Interviewer: The target is Protein INAPERTURATE POLLEN 1 homolog, with this sequence: MPRPPPPPPPGRGAPGARRPMREFFAAWLSTLRSPLLPLLRRALSSSSSSSSGGWDDPLSSAAAAVEAHFQAHWSALDAAARQDPAQAVSAGDWRSPLELPFLWVGDLHPSLVTSLLRSLSPSPRLLAATDRVDRRIRAAVPSISDRLRRVQEAFISAEVSGAADVEAFLEELKDVALDANRLRRGVLSELVAAAGGYQAALFLEALSRFVLSMHDPEVLRRFDQCRASPGS

The starting minibinder is: MEKTFEEFYEETFGNIEEMLGLSVSEMIEQKRLNKALIDVVLLLKEIEGEGLSPEEINAKIRQVFIENNASDETWEKFEKLKLDPANQ

In silico complex, binder last:
Amino acid sequence: MPRPPPPPPPGRGAPGARRPMREFFAAWLSTLRSPLLPLLRRALSSSSSSSSGGWDDPLSSAAAAVEAHFQAHWSALDAAARQDPAQAVSAGDWRSPLELPFLWVGDLHPSLVTSLLRSLSPSPRLLAATDRVDRRIRAAVPSISDRLRRVQEAFISAEVSGAADVEAFLEELKDVALDANRLRRGVLSELVAAAGGYQAALFLEALSRFVLSMHDPEVLRRFDQCRASPGS
Amino acid sequence: MEKTFEEFYEETFGNIEEMLGLSVSEMIEQKRLNKALIDVVLLLKEIEGEGLSPEEINAKIRQVFIENNASDETWEKFEKLKLDPANQ
Repeated sequence: MPRPPPPPPPGRGAPGARRPMREFFAAWLSTLRSPLLPLLRRALSSSSSSSSGGWDDPLSSAAAAVEAHFQAHWSALDAAARQDPAQAVSAGDWRSPLELPFLWVGDLHPSLVTSLLRSLSPSPRLLAATDRVDRRIRAAVPSISDRLRRVQEAFISAEVSGAADVEAFLEELKDVALDANRLRRGVLSELVAAAGGYQAALFLEALSRFVLSMHDPEVLRRFDQCRASPGS
Repeated sequence: MEKTFEEFYEETFGNIEEMLGLSVSEMIEQKRLNKALIDVVLLLKEIEGEGLSPEEINAKIRQVFIENNASDETWEKFEKLKLDPANQ
């Protein structure tokens, strides 16, 4: 049965006058959906039937490509923050409405990464690394969040006195966004390195599935059906 | 279906409230406040030099909060932020 074209995602504006990040995210999601995730899944199926453990094998290559893809996503967000820090921090109109409760300083909260990893029955060694990374997240996230709050409060206070400096505000906002992404890069990199091999590939497959699910038209359709009024 | 946002997220993605330590409603309102504050900064840049009265400026700021679907509670948090001497 032929399927009609999917409806536009809810909560998104018309495409025309949108920022380069909208085009980047569409391409980034498309590449993650195909070919990266299928290649990783194929490599996972082959490894479960024939464990090699080699670093040059297709599984290692597919996992590395997916990790690099996530790192490239944060590089693009850093570039966006240098051009338009307000949109980068507030997660512009390119984000799915499903992402909203998961966002922190312009992208997904890093605790989602460690929480997802814990759900995959990690080895004791990987669990210890996850605990260490979680301690870093629990220290860094409040620190960065407090900095964002103080930047906004300082601007508002200076506006009351007639001394507000928008350019200084935007510069500090940019630095907050860059620091948040540095944390995200380090979290992913450390966990992938600690997991190694098959566990890293499972983790990256699950992370990719989670990200893609928030942009899945069928999931969005079900979300729209349950939120006639987005209040409480 | 008459599912709440919390029920939808739990069924679809698991217990994000436990993962992030906030209710879904609080997470959404925190994002709305953050977005509104940024939009206020951009508004103030846009209207710089127009000679608007404080009352006119406050009305424009209120409209930004309305456009961001911010709750009355979120607006009250902003009002307290403006008036708090510790933020001066």

Designer: All structures and effects on binding here are computed, based on how a structure prediction model judges the interface, rather than measured.

Interviewer: The first mutant changes the binder's K to F at position 3, F to D at position 8 and K to Y at position 45. Keep or toss?

Designer: Either; predicted binding is unaffected, so the starting design remains our baseline. Binder F8 lies against target L98, R222, F223 and C226, whereas D8 only grazes R209 and F210. Position 3 hardly engages either way, and position 45 still meets target V166. The binder shifts, bringing its F5 onto target F210, S213 and M214, which may offset the lost ring.

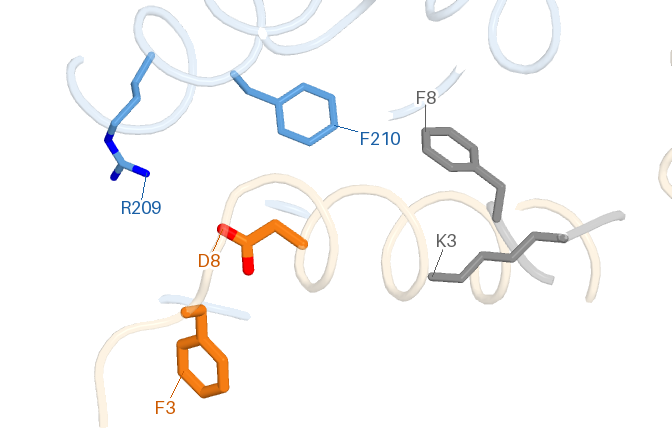
F to D at position 8 and K to F at position 3, with target R209 and F210 and the old binder overlaid on the new pose, showing old side chains in gray, new ones in orange and target residues in blue. In every panel, a dashed line is a polar contact in that particular model; the description keeps to bonds found in a majority of the models.

Interviewer: Could F to R at position 5, F to L at position 8 and Y to F at position 9 give a tighter hold?

Designer: No, the modelled hold stays similar. Binder R5 keeps the contacts with target F223 and R227 and adds a hydrogen bond to the F223 backbone. Binder L8 no longer reaches target L98, and position 9, without its hydroxyl, loses a hydrogen bond to that residue's backbone. Gains and losses may balance.

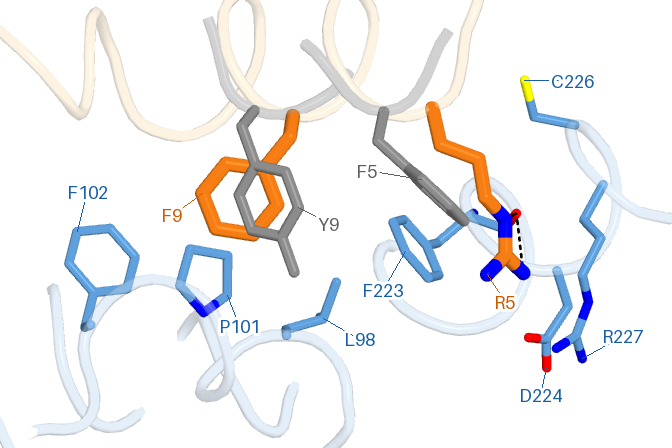
Y to F at position 9 and F to R at position 5, with target L98, P101, F102, F223 and R227.

Interviewer: With V to L at position 41, would the binder hold on more firmly?

Designer: No, less firmly, according to the prediction. Binder V41 sits against target F155 and F169. Leucine may be too long for that spot, but the mutant cannot be placed reliably, so there are no new contacts to check that against.

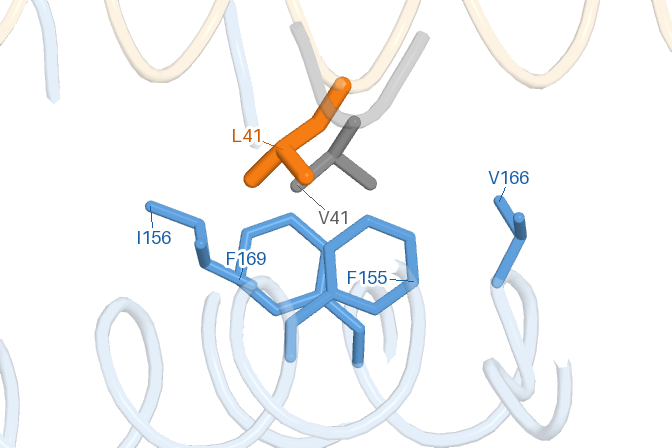
V to L at position 41, with target F155, I156, V166 and F169.

Interviewer: Is M to Q at position 19 worth synthesizing for tighter binding?

Designer: Probably not; computed binding looks unchanged. The methionine rests on target S115, while glutamine's amide hydrogen-bonds to target S111. The binder also moves, its F5 gaining contacts as its F8 loses them.

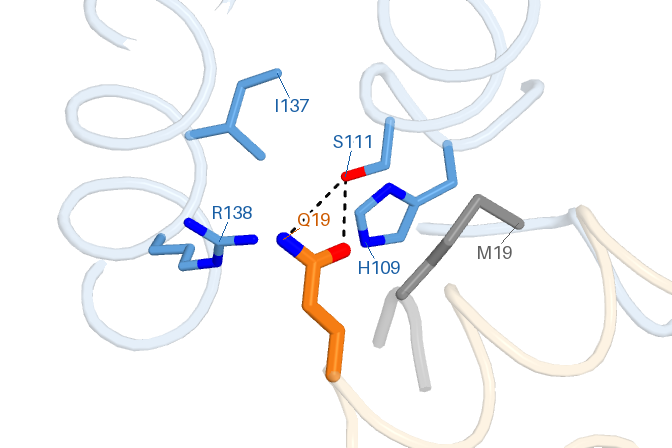
M to Q at position 19, with target H109, S111, I137 and R138 and the old binder overlaid on the new pose.

Interviewer: Would L to R at position 81 bind better or worse than the baseline?

Designer: Neither; it is predicted to be about the same. Leucine touches target E153 and I156. Arginine forms a salt bridge with E153, but leaves I156 and brings its positive charge near target R149 as the pose shifts. Attraction and repulsion plausibly cancel.

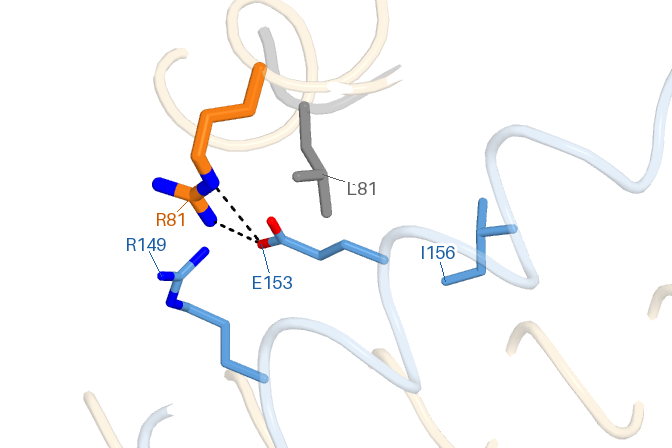
L to R at position 81, with target R149, E153 and I156.

Interviewer: Is it a worse binder after I to M at position 38?

Designer: No, it is expected to bind about the same. Methionine keeps isoleucine's contacts with target A86 and V89 and extends to L173. The binder resettles, however, and its F8 leaves target L98, R222 and F223, so the extra reach comes with losses elsewhere.

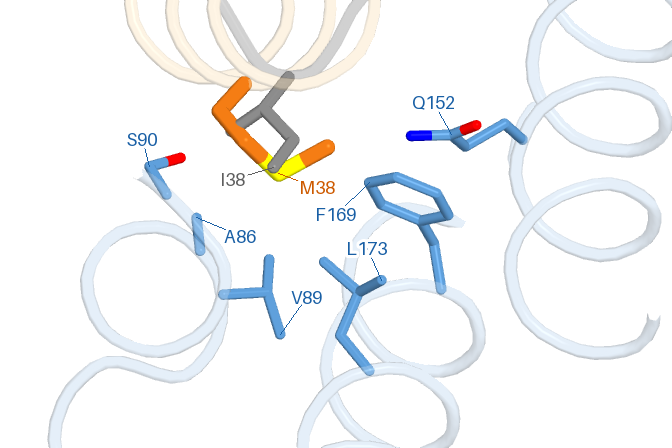
I to M at position 38, with target A86, V89 and L173.

Interviewer: M to Q at position 27: keep or toss?

Designer: Keep; predicted binding improves, and this becomes the baseline. Both side chains lie against target P101, so that contact doesn't explain the gain. It may come from adjustments nearby: binder I28 now meets target P101 while binder I16 leaves it, and binder N34 adds a backbone hydrogen bond with target Q152.

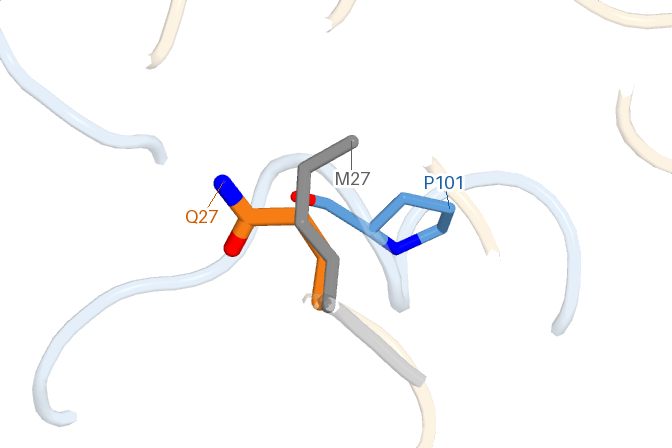
M to Q at position 27, with target P101.

Interviewer: Could K to A at position 45 tighten the hold?

Designer: No, the computed hold is looser. In this baseline, binder K45 touches target V166 and forms a salt bridge with target E167. Alanine still reaches V166 but has no charge, so losing the salt bridge is the likely cost.

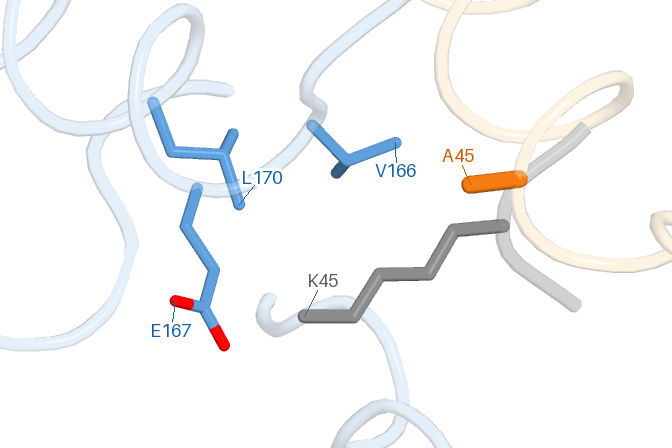
K to A at position 45, with target V166, E167 and L170.

Interviewer: Would I to R at position 28 make the binder grip more firmly?

Designer: No, far less firmly in the model. Binder I28 covers target L100 and P101, a nonpolar patch suited to a branched hydrocarbon. Arginine finds no stable contact, and the binder shifts. A long, charged side chain seems a poor match for that surface.

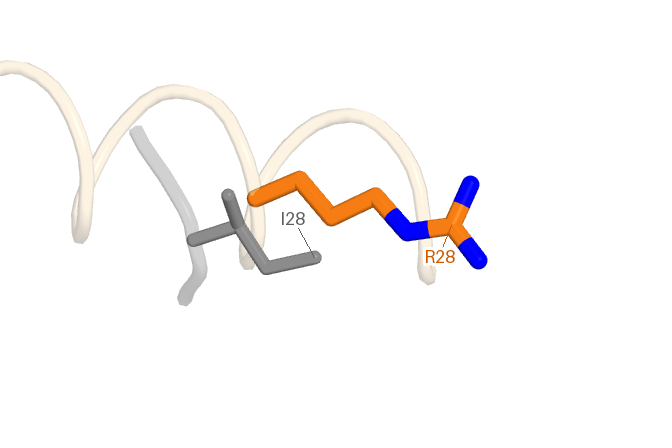
I to R at position 28, with the old binder overlaid on the new pose and no target residue near enough to draw.

Interviewer: Is I to M at position 28 worth making?

Designer: No, it is predicted to bind worse. Methionine stays on target L100 but loses P101. Being nonpolar is apparently not enough here; isoleucine's branch near the backbone may fit the proline ring better than a flexible, straight chain does.

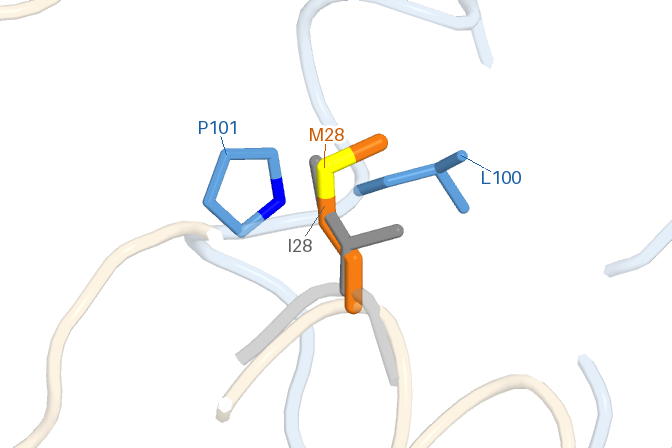
I to M at position 28, with target L100 and P101.

Interviewer: Would Y to G at position 9 bind better or worse?

Designer: Far worse than the baseline, by prediction. Binder Y9 nestles among target L98, P101, F102 and F223 and hydrogen-bonds to the L98 backbone. Glycine only brushes F102, and the pose changes. The earlier mutant containing phenylalanine here held up without that hydrogen bond, which suggests the ring matters most. Glycine may also destabilize the helix.

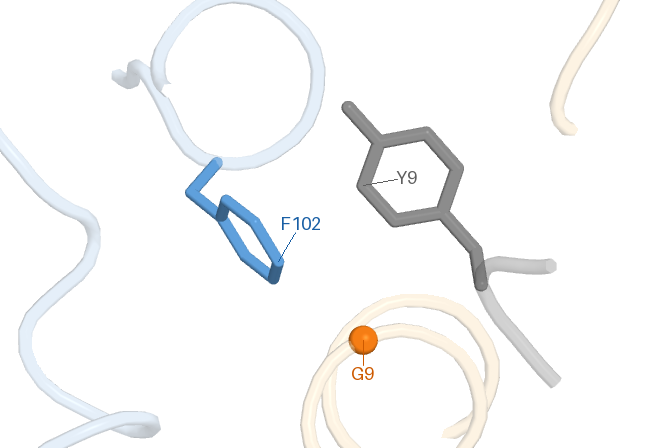
Y to G at position 9, with target F102 and the old binder overlaid on the new pose.

Interviewer: Is the binder worse after P to A at position 85?

Designer: No, it is expected to bind better, and the swap joins the baseline. Proline makes no lasting contact, while alanine settles against target S157 and V160. Alanine also restores the backbone NH that proline lacks, which may steady the binder's last helix.

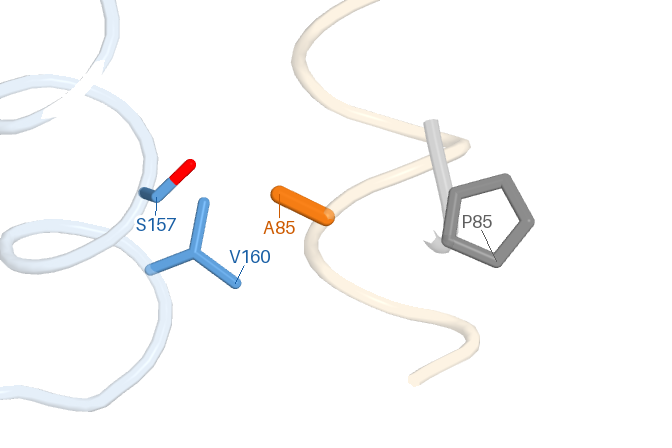
P to A at position 85, with target S157 and V160 and the old binder overlaid on the new pose.

Interviewer: E to T at position 2, M to Q at position 19 and V to K at position 41: keep or toss?

Designer: Toss; predicted binding is far worse, and no trustworthy pose emerges. In the baseline, binder E2 has no steady partner, M19 touches target L112 and S115, and binder V41 sits among target F155, V166 and F169. Putting a charge in that oily site is my main suspect, since the position 19 swap was neutral earlier, but the lysine is never tested alone.

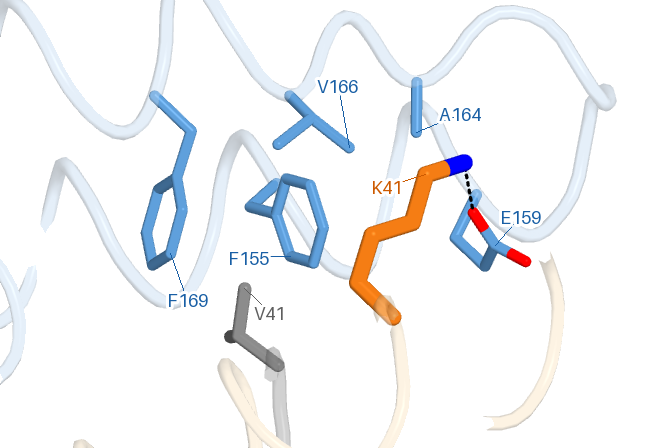
V to K at position 41, with target F155, E159, V166 and F169.

Interviewer: Could Q to R at position 27 give a tighter hold?

Designer: Yes, the modelled hold is tighter, making this the new baseline. Arginine keeps glutamine's contact with target P101 and adds hydrogen bonds to the backbone of target P101 and L103. Its long side chain ends in hydrogen-bond donors well suited to carbonyl oxygens, which probably explains the gain.

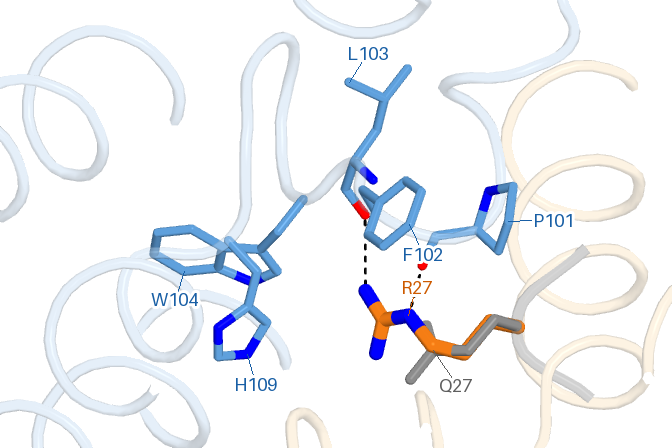
Q to R at position 27, with target P101, F102, L103, W104 and H109.

Interviewer: With I to V at position 28, K to Y at position 31 and L to F at position 37, would it hold more firmly?

Designer: Yes, more firmly in the prediction, and all three enter the baseline. Binder V28 gives up target L100 but keeps P101. Binder Y31 lies on target L100 and L103, as lysine did, and hydrogen-bonds to the backbone of S90 instead of L103. Where binder L37 met only target Q152, the new ring also reaches F155, I156 and F169. Fuller coverage of that hydrophobic patch could help, though no swap can be credited separately.

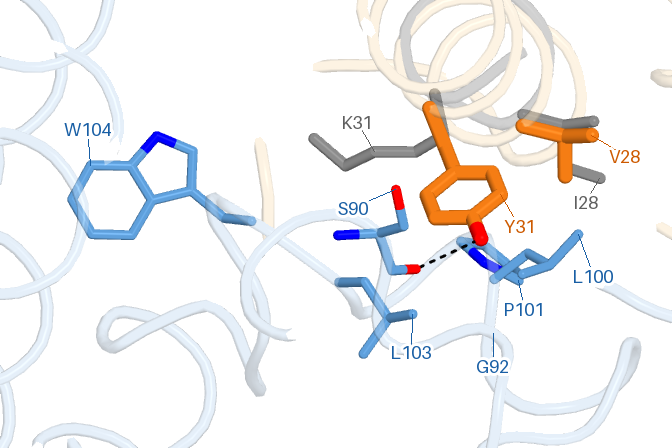
K to Y at position 31 and I to V at position 28, with target S90, L100, P101 and L103.

Interviewer: Is F to I at position 5 worth synthesizing?

Designer: Probably not; predicted binding looks unchanged. Binder F5 touches target F223, C226 and R227. Isoleucine loses F223 but keeps the others, suggesting that a ring is optional here.

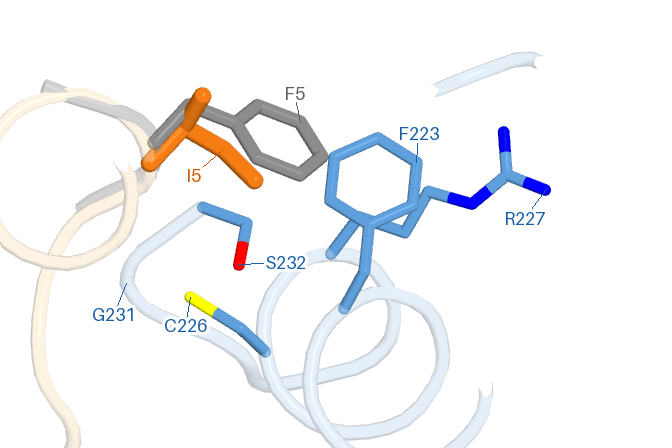
F to I at position 5, with target F223, C226 and R227.

Interviewer: And F to Y at position 5: better or worse?

Designer: Neither; computed binding is about the same, so binder F5 stays. Tyrosine still rests on target F223 and R227 and gains a hydrogen bond to R227, but loses C226. A new hydrogen bond may bring little if it merely replaces one with water.

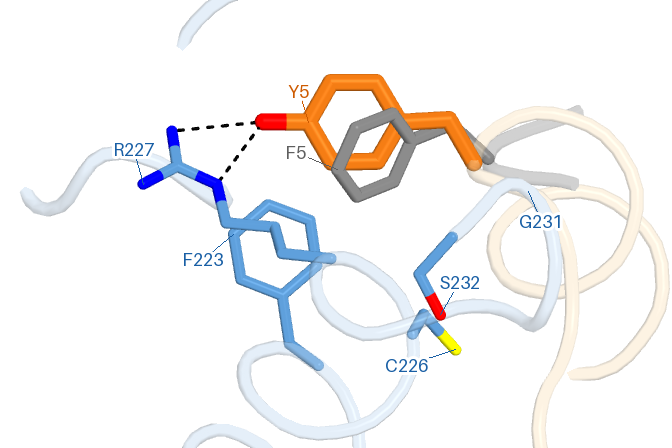
F to Y at position 5, with target F223, C226 and R227.

Interviewer: On the current baseline, is the binder worse after V to L at position 41?

Designer: Yes, it is predicted to bind worse. Valine contacts target F155, V166 and F169, whereas leucine keeps only F155. Binder F37 and I38 also lose target F169. The larger side chain seems to disturb its neighbours' packing, in keeping with the earlier result for this swap.

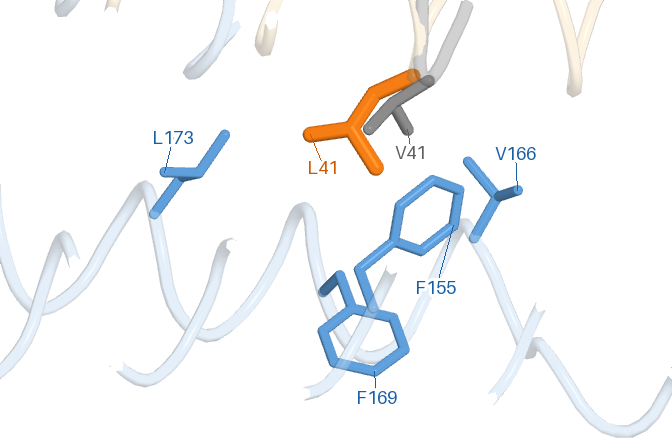
V to L at position 41, with target F155, V166, F169 and L173.

Interviewer: Which design comes out best overall?

Designer: The one carrying M to R at position 27, I to V at position 28, K to Y at position 31, L to F at position 37 and P to A at position 85. It is predicted to bind far better than the start, with a confidently modelled interface.

Its sequence is: MEKTFEEFYEETFGNIEEMLGLSVSERVEQYRLNKAFIDVVLLLKEIEGEGLSPEEINAKIRQVFIENNASDETWEKFEKLKLDAANQ

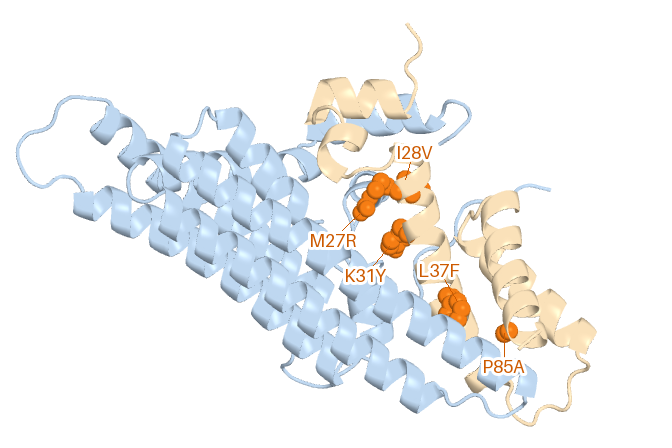
The whole final complex, with the target pale blue, the binder pale orange and side chains that differ from the start as orange spheres.

Interviewer: So what does this target want from a binder?

Designer: The predictions favor covering two hydrophobic regions. Around target L98, P101, F102 and F223, the binder uses F8, Y9 and F13, with the clearest case for an aromatic ring at position 9. Alongside, they favor arginine at binder position 27 to bond with the target backbone, and isoleucine or valine at position 28 against target P101.

Around target F155 and F169, they favor a compact valine at binder position 41, supported by a nonpolar residue at 38. Aromatics at binder positions 31 and 37 do well in combination with valine at 28. Toward the edges, lysine fares better than alanine at position 45, and alanine better than proline at 85. Binder positions 5, 19 and 81 tolerate the swaps tried.

For predicted binding, avoid glycine at binder position 9, long side chains at 28, and extra bulk, or probably charge, at 41.